User: The target is a sigma factor from Pseudonocardia sp., possibly just one domain: MTETRDEEFDAYLAAAIRGDRVAVDFILRTTGPLVVRYCRARLGRTERTFASADDVAQEVCMAVLTALSSYRDQGRGFLAFVYGIAAHKVIDAHRAAGRHRSEPVPAV

The starting antibody Fv is: VH: EVQLVQSGAEVKKPGSSVKVSCKASGGSIIDEDISWVRQAPGQGLEWMGAILPVFGYANYAQKFQGRVTITADESTSTAYMELSSLRSEDTAVYYCARLSPDTPYLDYWGQGTLVTVSS VL: NFMLTQPHSVSESPGKTVTISCTRSSGSITSSDVQWYQQRPGSAPTTVIYENNKRPSGVPDRFSGSIDSSSNSASLTISGLKTEDEADYYCQSYEDDSFYAIFGGGTKLTVL

Predicted starting complex, target first:
């Protein structure tokens, strides 16, 4: 783990928690590519599965946005918070895919 | 198939540090969630922390906060665990293990690295 | 933070059934999935149960897991015991969304 902190990032995070639109956009643009990379690594390795993985990444980003105003640092930092959301969404996606493969599907 | 190969056994003096490596094959370490778990002789499993390289951070168990540093190097596909201020009670086998990409359990374990801290 | 408490040891004869308990000290056992790991002497652990009651590929169906909300515990049940099942068994759950792993103290299974 890097122990590097970005004072600029922390300032934007504080503003985003208070609802500053520019700061919210910065936080999502900074964390979004990390979320996409994570979801693709866990859910998809082909062009067809990239679209499905990217949909999950969008769900993660929306969940982060929704929870941002109530985010409180519990000593692990904001990226741990983002990871927790991402990991749970990926797990849910795997479970949904497993159910579809194992359940009978009517013809037509 | 992912394999995790750890560095060899080490003998250390109290007060020193140890850095154990865990090399992933069959995949890139940057895409793996790697946990470190130790086991003192005759004792149970104890989770130390994990690295999530995509997000550039590690989580540490409270007991080890301030003494443990977990890192990863994408260019060598290797994760590292460094434990500082070693004491005799840090004598243990240290394992790295991968968090399954499908479900949150540790599905592949390294062979373990014995670290002996002599008094 | 919670603890997972297991019996220190259990023993049973070949062909019989054994159950190893795992009791959670605070919060509900159902708030996070429970995993079970088997460790033979001198070897790294391997997973025998994940998500409370599911088996990884290659684990025999005589291994099963269950949850009991009323006793706030999980159980590993091994039926048709074989001498090769003699090992240490650990339950594991997560403390929070960041996947902080909590292991039980371990149970030594002896097959006599």
């Amino acid at each position: 783990m890097t122990e590097t902190r970005d004072e600029e990032f922390d300032a934007y995070l504080a503003a985003a928690i208070r609802g500053d639109r520019v700061a919210v956009d910065f936080i999502l643009r900074t964390t979004g590519p990390l979320v996409v990379r994570y979801c693709r690594a866990r859910l998809g390795r082909t062009e067809r599965t990239f679209a499905s993985a990217d949909d999950v990444a969008q769900e993660v980003c929306m969940a982060v946005l929704t929870a941002l105003s109530s985010y409180r640092d519990q000593g692990r930092g904001f990226l741990a918070f983002v990871y927790g959301i991402a990991a749970h969404k990926v797990i849910d996606a795997h479970r949904a895919a497993g159910r579809h493969r194992s359940e009978p599907v009517p013809a037509v | 198939e992912v394999q995790l190969v750890q560095s060899g056994a080490e003998v250390k003096k109290p007060g020193s540090s140890v850095k154990v490596s865990c090399k992933a094959s069959g995949g890139s370490i940057i895409d793996e969630d790697i946990s470190w778990v130790r086991q003192a002789p005759g004792q149970g499993l104890e989770w130390m922390g994990a690295i999530l390289p995509v997000f550039g951070y590690a989580n540490y168990a409270q007991k080890f906060q301030g003494r443990v540093t977990i890192t990863a190097d994408e260019s060598t596909s290797t994760a590292y665990m460094e434990l500082s201020s070693l004491r005799s009670e840090d004598t243990a086998v240290y394992y790295c293990a991968r968090l399954s990409p499908d479900t949150p359990y540790l599905d592949y374990w390294g062979q373990g690295t014995l670290v002996t801290v002599s008094s | 933070n919670f603890m997972l408490t297991q019996p220190h040891s259990v023993s049973e004869s070949p062909g019989k059934t054994v159950t190893i308990s795992c009791t959670r000290s605070s919060g509900s056992i159902t708030s996070s999935d429970v995993q079970w790991y088997q460790q033979r002497p001198g070897s790294a652990p391997t997973t025998v149960i994940y998500e409370n009651n599911k088996r990884p590929s290659g684990v025999p169906d005589r291994f099963s897991g269950s949850i009991d909300s009323s006793s706030n515990s999980a159980s590993l049940t091994i039926s048709g015991l074989k001498t090769e099942d003699e090992a240490d068994y650990y339950c594991q759950s997560y403390e929070d969304d960041s996947f902080y792993a909590i292991f039980g103290g371990g149970t030594k299974l002896t097959v006599l």

Where do they meet?

Expert: Mostly on target helices, where Leu34, Tyr38, Tyr83 and Ile91 offer hydrophobic surface among Arg37, Arg42, Arg95 and the loop residue Arg76. Numbering is sequential along each chain; antibody residues carry VH or VL, and all others are the target's. Every structure and outcome here is computed from a predicted interface, not measured. Each step edits the parent, the best design so far.

User: What do VH Val54→Tyr and VL Ser98→Gly do?

Expert: The valine rests against Arg37 and Tyr38, and the serine grazes Arg76 and Tyr83. This step ranks far lower. No reliable pose emerges, so contacts cannot explain why.

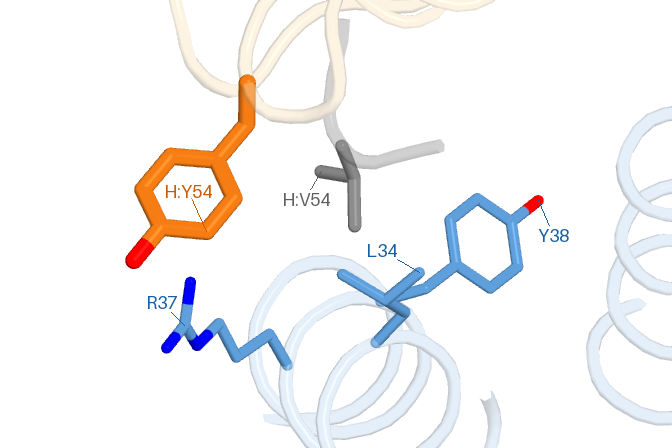
VH Val54→Tyr near Leu34, Arg37 and Tyr38, with the old side chain gray, the new orange and target residues blue. Only one of the repeated predictions is pictured each time, with dashes for its possible hydrogen bonds; the text goes by what most predictions agree on, which may be fewer bonds.

User: And VH Ile30→Gln with VH Pro104→Trp?

Expert: The isoleucine contacts Arg37, the proline Ile91. The ranking hardly moves, so the parent stays. Tryptophan reaches Val90, Ile91 and His94 in a shifted pose, but glutamine loses Arg37; gains and losses may cancel.

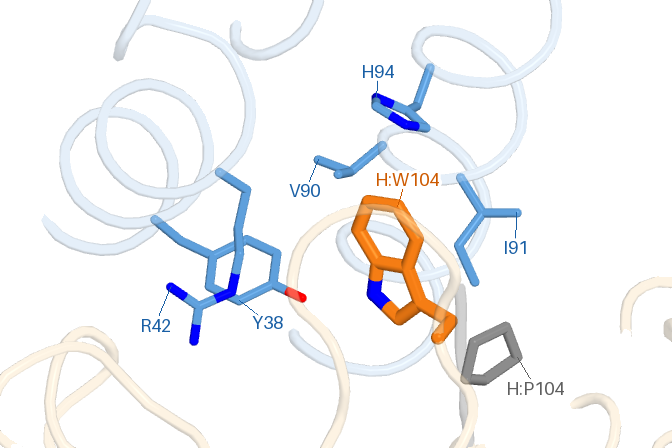
VH Pro104→Trp near Val90, Ile91 and His94.

User: What about VH Asp102→Ser and VL Ser98→Leu?

Expert: The aspartate hydrogen-bonds to His94, while VL Ser98 only skims Arg76 and Tyr83. The pair is predicted to strengthen binding greatly and becomes the parent. VH Ser102 still touches His94, leucine settles against Arg76, Ala80 and Tyr83, and VL Asp97 gains a backbone hydrogen bond to His88. Added hydrophobic packing plausibly contributes, though neither edit is isolated.

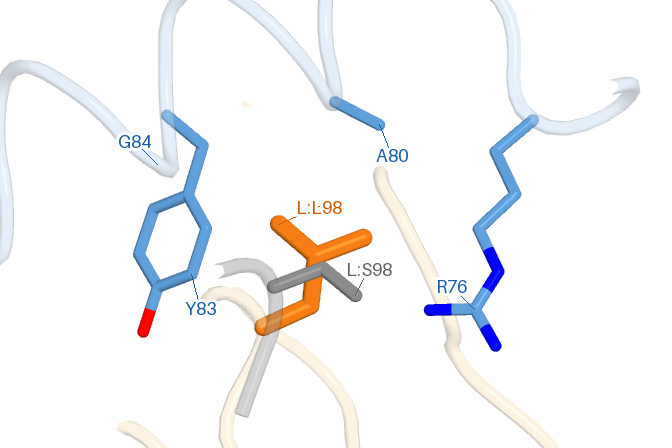
VL Ser98→Leu near Arg76, Ala80 and Tyr83.

User: How do VH Tyr57→Glu and VH Arg98→Gln fare?

Expert: The tyrosine covers Ala80, and the arginine sits near the like-charged Arg45. Together the edits are expected to hurt. Glutamate meets Leu79, glutamine makes no stable contact, and the shifted pose loses the salt bridge from VL Glu51 to Arg95, perhaps outweighing any relief from repulsion.

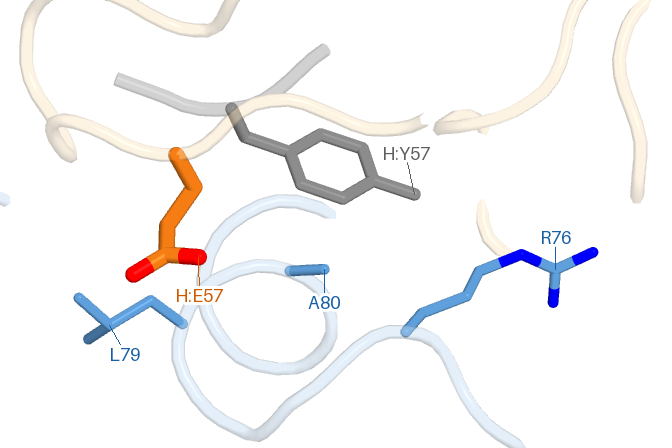
VH Tyr57→Glu near Leu79 and Ala80.

User: And VL Leu98→Trp with VL Tyr100→Trp?

Expert: The leucine lies against Arg76, Ala80 and Tyr83; the tyrosine brushes Arg76. This variant ranks lower. VL Trp100 still only brushes Arg76, while VL Trp98 moves to Ala87, His88 and Ile91, possibly too bulky for leucine's place.

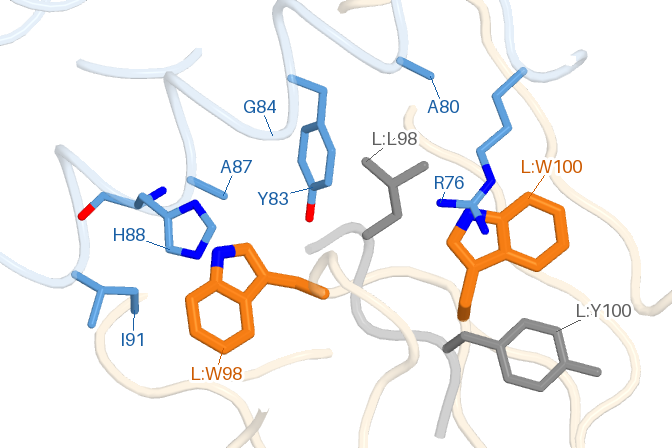
VL Leu98→Trp and VL Tyr100→Trp near Arg76, Tyr83 and His88.

User: What about VH Tyr57→Asn and VL Asp96→Lys?

Expert: The tyrosine touches Ala80, and the aspartate forms a salt bridge with Arg76. The step is predicted to weaken binding. Asparagine scarcely reaches Leu79, and lysine finds no lasting partner. Charge reversal beside an arginine and lost ring packing could both matter.

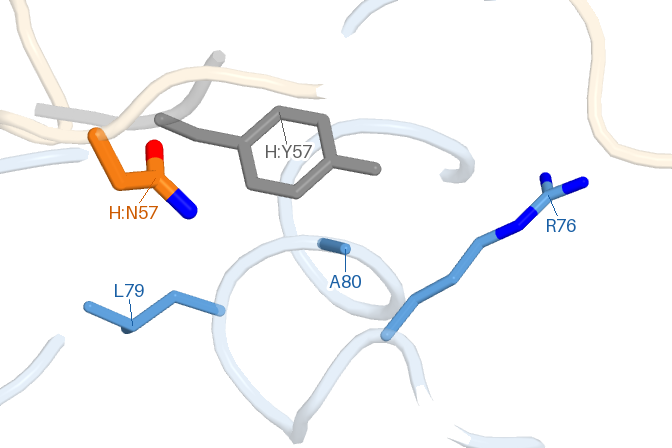
VH Tyr57→Asn near Arg76, Leu79 and Ala80.

User: What follows from VH Pro101→Glu and VL Tyr100→Thr?

Expert: The proline lightly touches Arg42, Arg45, Val90 and His94, as the tyrosine does Arg76. The result ranks lower. Glutamate bridges to Arg45, but threonine loses contact, the pose shifts, and VL Asp96 and VL Asp97 release Arg76 and His88. The new bridge apparently cannot compensate.

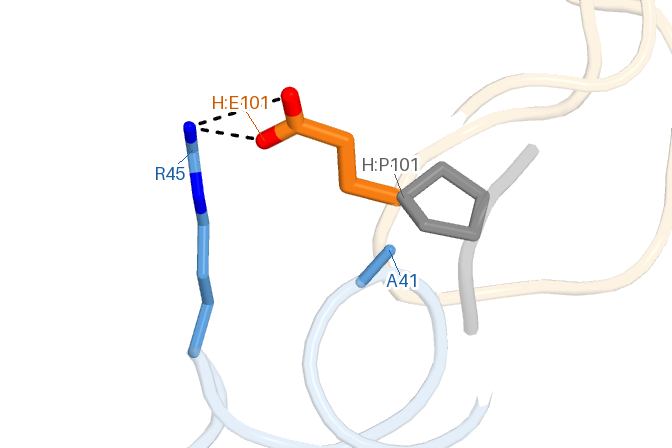
VH Pro101→Glu near Ala41 and Arg45, with the parent overlaid on the new pose.

User: And VH Asp33→Ala with VH Tyr57→His?

Expert: The aspartate pairs with Arg42 and hydrogen-bonds to Tyr83; the tyrosine meets Ala80. These edits are expected to hurt badly. There is no dependable pose to inspect, though alanine cannot supply either polar bond.

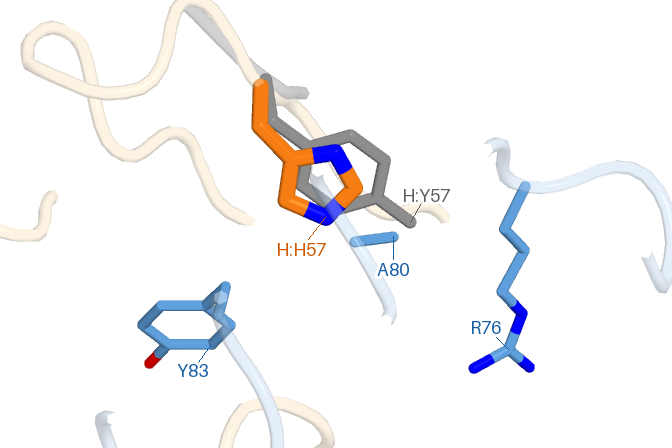
VH Tyr57→His near Arg76, Ala80 and Tyr83.

User: How about VH Ser28→Asn and VL Leu98→Ile?

Expert: The serine has no stable contact, and the leucine touches Arg76, Ala80 and Tyr83. This pair ranks higher and becomes the parent. Asparagine stays unengaged and isoleucine keeps leucine's partners, so the contacts leave the gain unexplained.

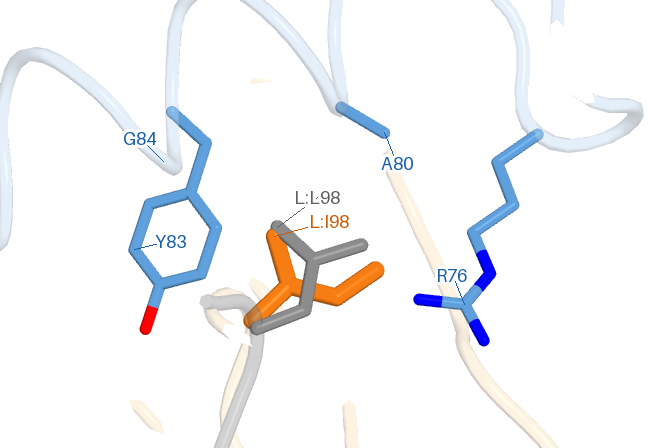
VL Leu98→Ile near Arg76, Ala80 and Tyr83.

User: What do VH Phe55→Tyr and VL Glu51→Gln do?

Expert: The phenylalanine nestles among Leu34, Tyr38, Val82 and Tyr83, while the glutamate pairs with Arg95. They are predicted to weaken binding sharply. Without a trustworthy pose, burying a hydroxyl and losing a salt bridge are only possible explanations.

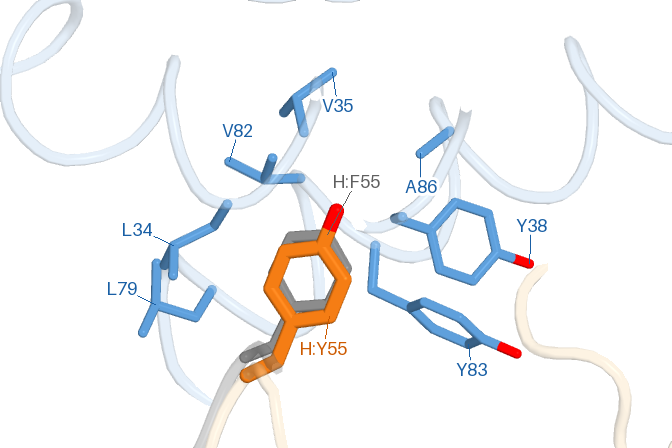
VH Phe55→Tyr near Leu34, Tyr38, Val82 and Tyr83.

User: And VH Glu32→Gln with VH Phe55→Leu?

Expert: The glutamate grazes Arg42, and the phenylalanine occupies that same hydrophobic patch. The variant ranks far lower. Glutamine still grazes Arg42, but leucine trades Val82 for Arg37, and the shifted pose breaks bonds from VH Asp31 to Arg37 and VH Asp33 to Tyr83. The phenyl ring may help position VH.

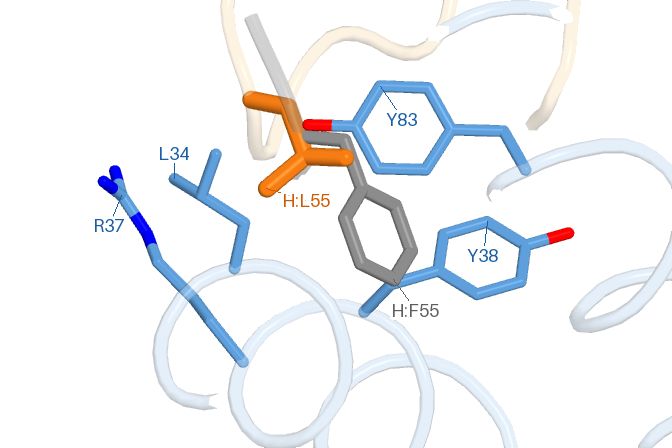
VH Phe55→Leu near Leu34, Arg37, Tyr38 and Tyr83, with the parent overlaid on the new pose.

User: What about VH Leu52→Val and VH Thr103→Ser?

Expert: The leucine leans on Tyr83; the threonine has no consistent partner. The step is expected to help, and both edits carry forward. Valine keeps Tyr83 and serine remains free, while VH Asp33 gains packing against Tyr83 and VH Phe55 reaches Ala86. Smaller side chains may let their neighbours settle closer.

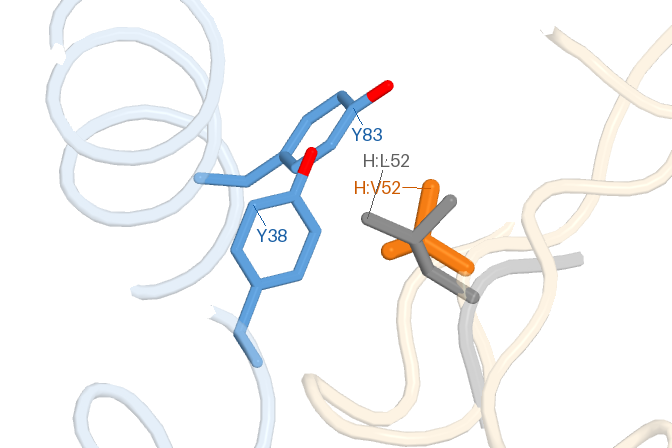
VH Leu52→Val near Tyr38 and Tyr83.

User: How do VL Ile98→Ser and VL Phe99→Ile fare?

Expert: The isoleucine contacts Arg76, Ala80 and Tyr83; the phenylalanine spans Tyr83, Ala87, His88 and Ile91. This design ranks lower. VL Ser98 merely skims Ile91 and VL Ile99 keeps only Tyr83, suggesting too little hydrophobic coverage.

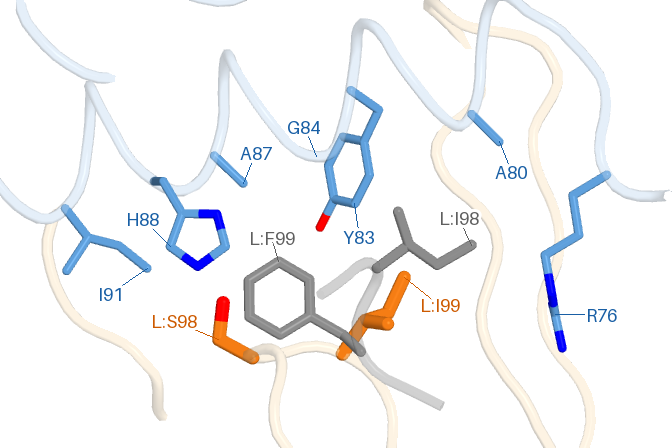
VL Ile98→Ser and VL Phe99→Ile near Ala80, Tyr83 and Ile91.

User: And VH Ser102→Gly with VL Asp97→Ser?

Expert: The serine touches His94, and the aspartate makes a backbone hydrogen bond to His88. Predicted binding is about unchanged, so the parent stays. Glycine brushes Ile91 and His94, and VL Ser97 keeps the bond, which apparently needs no acidic side chain.

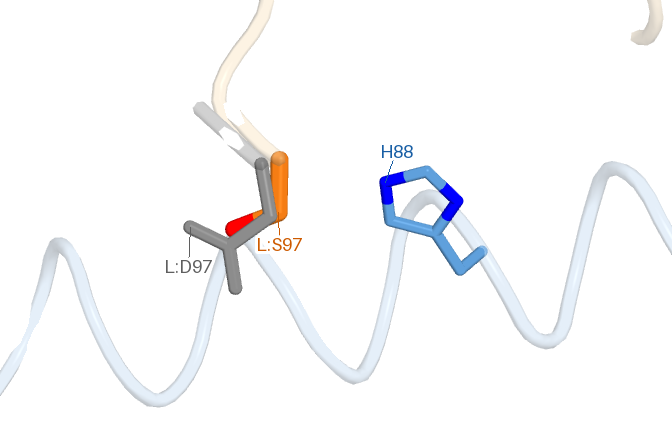
VL Asp97→Ser near His88.

User: What follows from VH Ser102→Tyr and VL Ile98→Thr?

Expert: The serine meets His94; the isoleucine meets Arg76, Ala80 and Tyr83. The pair is expected to hurt greatly. Tyrosine adds Thr46 and the target's Pro104, but threonine retains only Arg76. Lost hydrophobic packing, added bulk or both may be responsible.

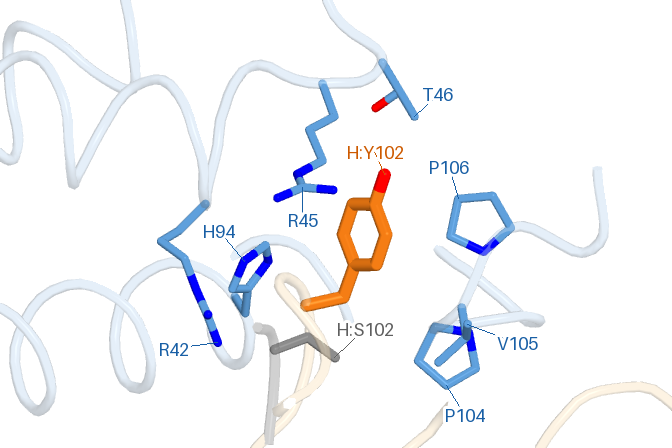
VH Ser102→Tyr near the target's Thr46, His94 and Pro104.

User: And VH Ser102→Gly with VL Phe99→Ile?

Expert: The serine rests on His94, the phenylalanine on Tyr83, Ala87, His88 and Ile91. The ranking is about level, and the parent stays. Both new residues make only glancing contact, but VL Ile98 spreads onto Ala87 and Ile91. That may compensate in a way VL Ser98 cannot when paired with the same VL edit.

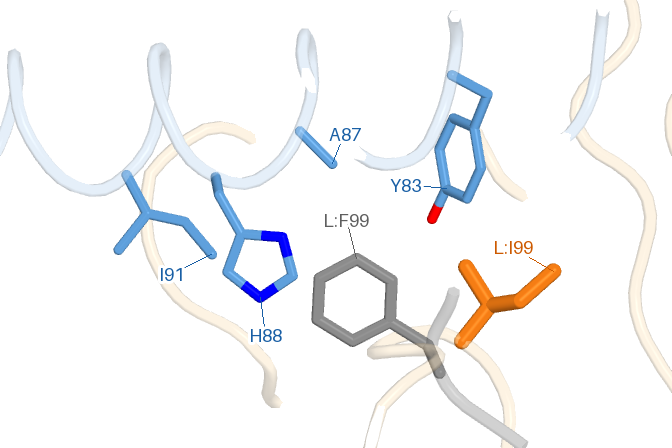
VL Phe99→Ile near Tyr83, Ala87, His88 and Ile91.

User: Which design ranks highest, and what does this target want?

Expert: The best carries VH Ser28→Asn, VH Leu52→Val, VH Asp102→Ser, VH Thr103→Ser and VL Ser98→Ile, and ranks far above the start: VH: EVQLVQSGAEVKKPGSSVKVSCKASGGNIIDEDISWVRQAPGQGLEWMGAIVPVFGYANYAQKFQGRVTITADESTSTAYMELSSLRSEDTAVYYCARLSPSSPYLDYWGQGTLVTVSS VL: NFMLTQPHSVSESPGKTVTISCTRSSGSITSSDVQWYQQRPGSAPTTVIYENNKRPSGVPDRFSGSIDSSSNSASLTISGLKTEDEADYYCQSYEDDIFYAIFGGGTKLTVL

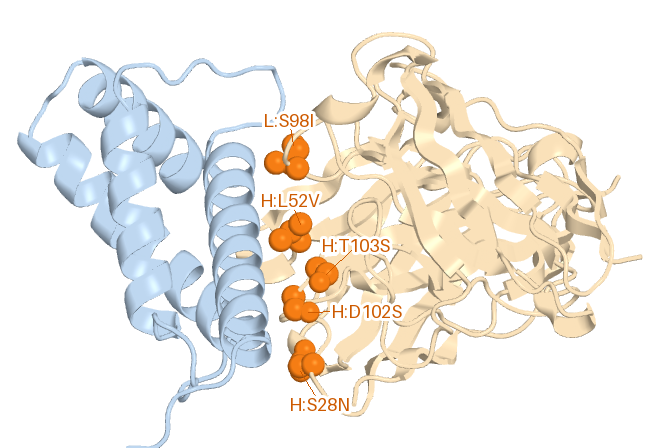
The whole complex, with the target pale blue, the binder pale orange and side chains differing from the start as orange spheres.

The predictions favor a hydrophobic centre around Tyr38 and Tyr83: a plain aromatic ring at VH Phe55, compact side chains at VH Val52 and VH Val54, VH Tyr57 over Ala80, and isoleucine or leucine at VL position 98. Around it, they favor acids facing the arginines, with VH Asp31 and VH Glu74 at Arg37, VH Asp33 at Arg42, VL Asp96 at Arg76, and VL Asp33 and VL Glu51 at Arg95. A small residue suits VH position 102, while VL Asp97 and VL Phe99 show some tolerance.

They disfavor polar or oversized residues at VL position 98, replacing VH Phe55 or VH Tyr57, and removing salt-bridging acids, and they give little reason to add contacts at the expense of existing ones. Because the edits come in pairs, each single-position preference remains an inference.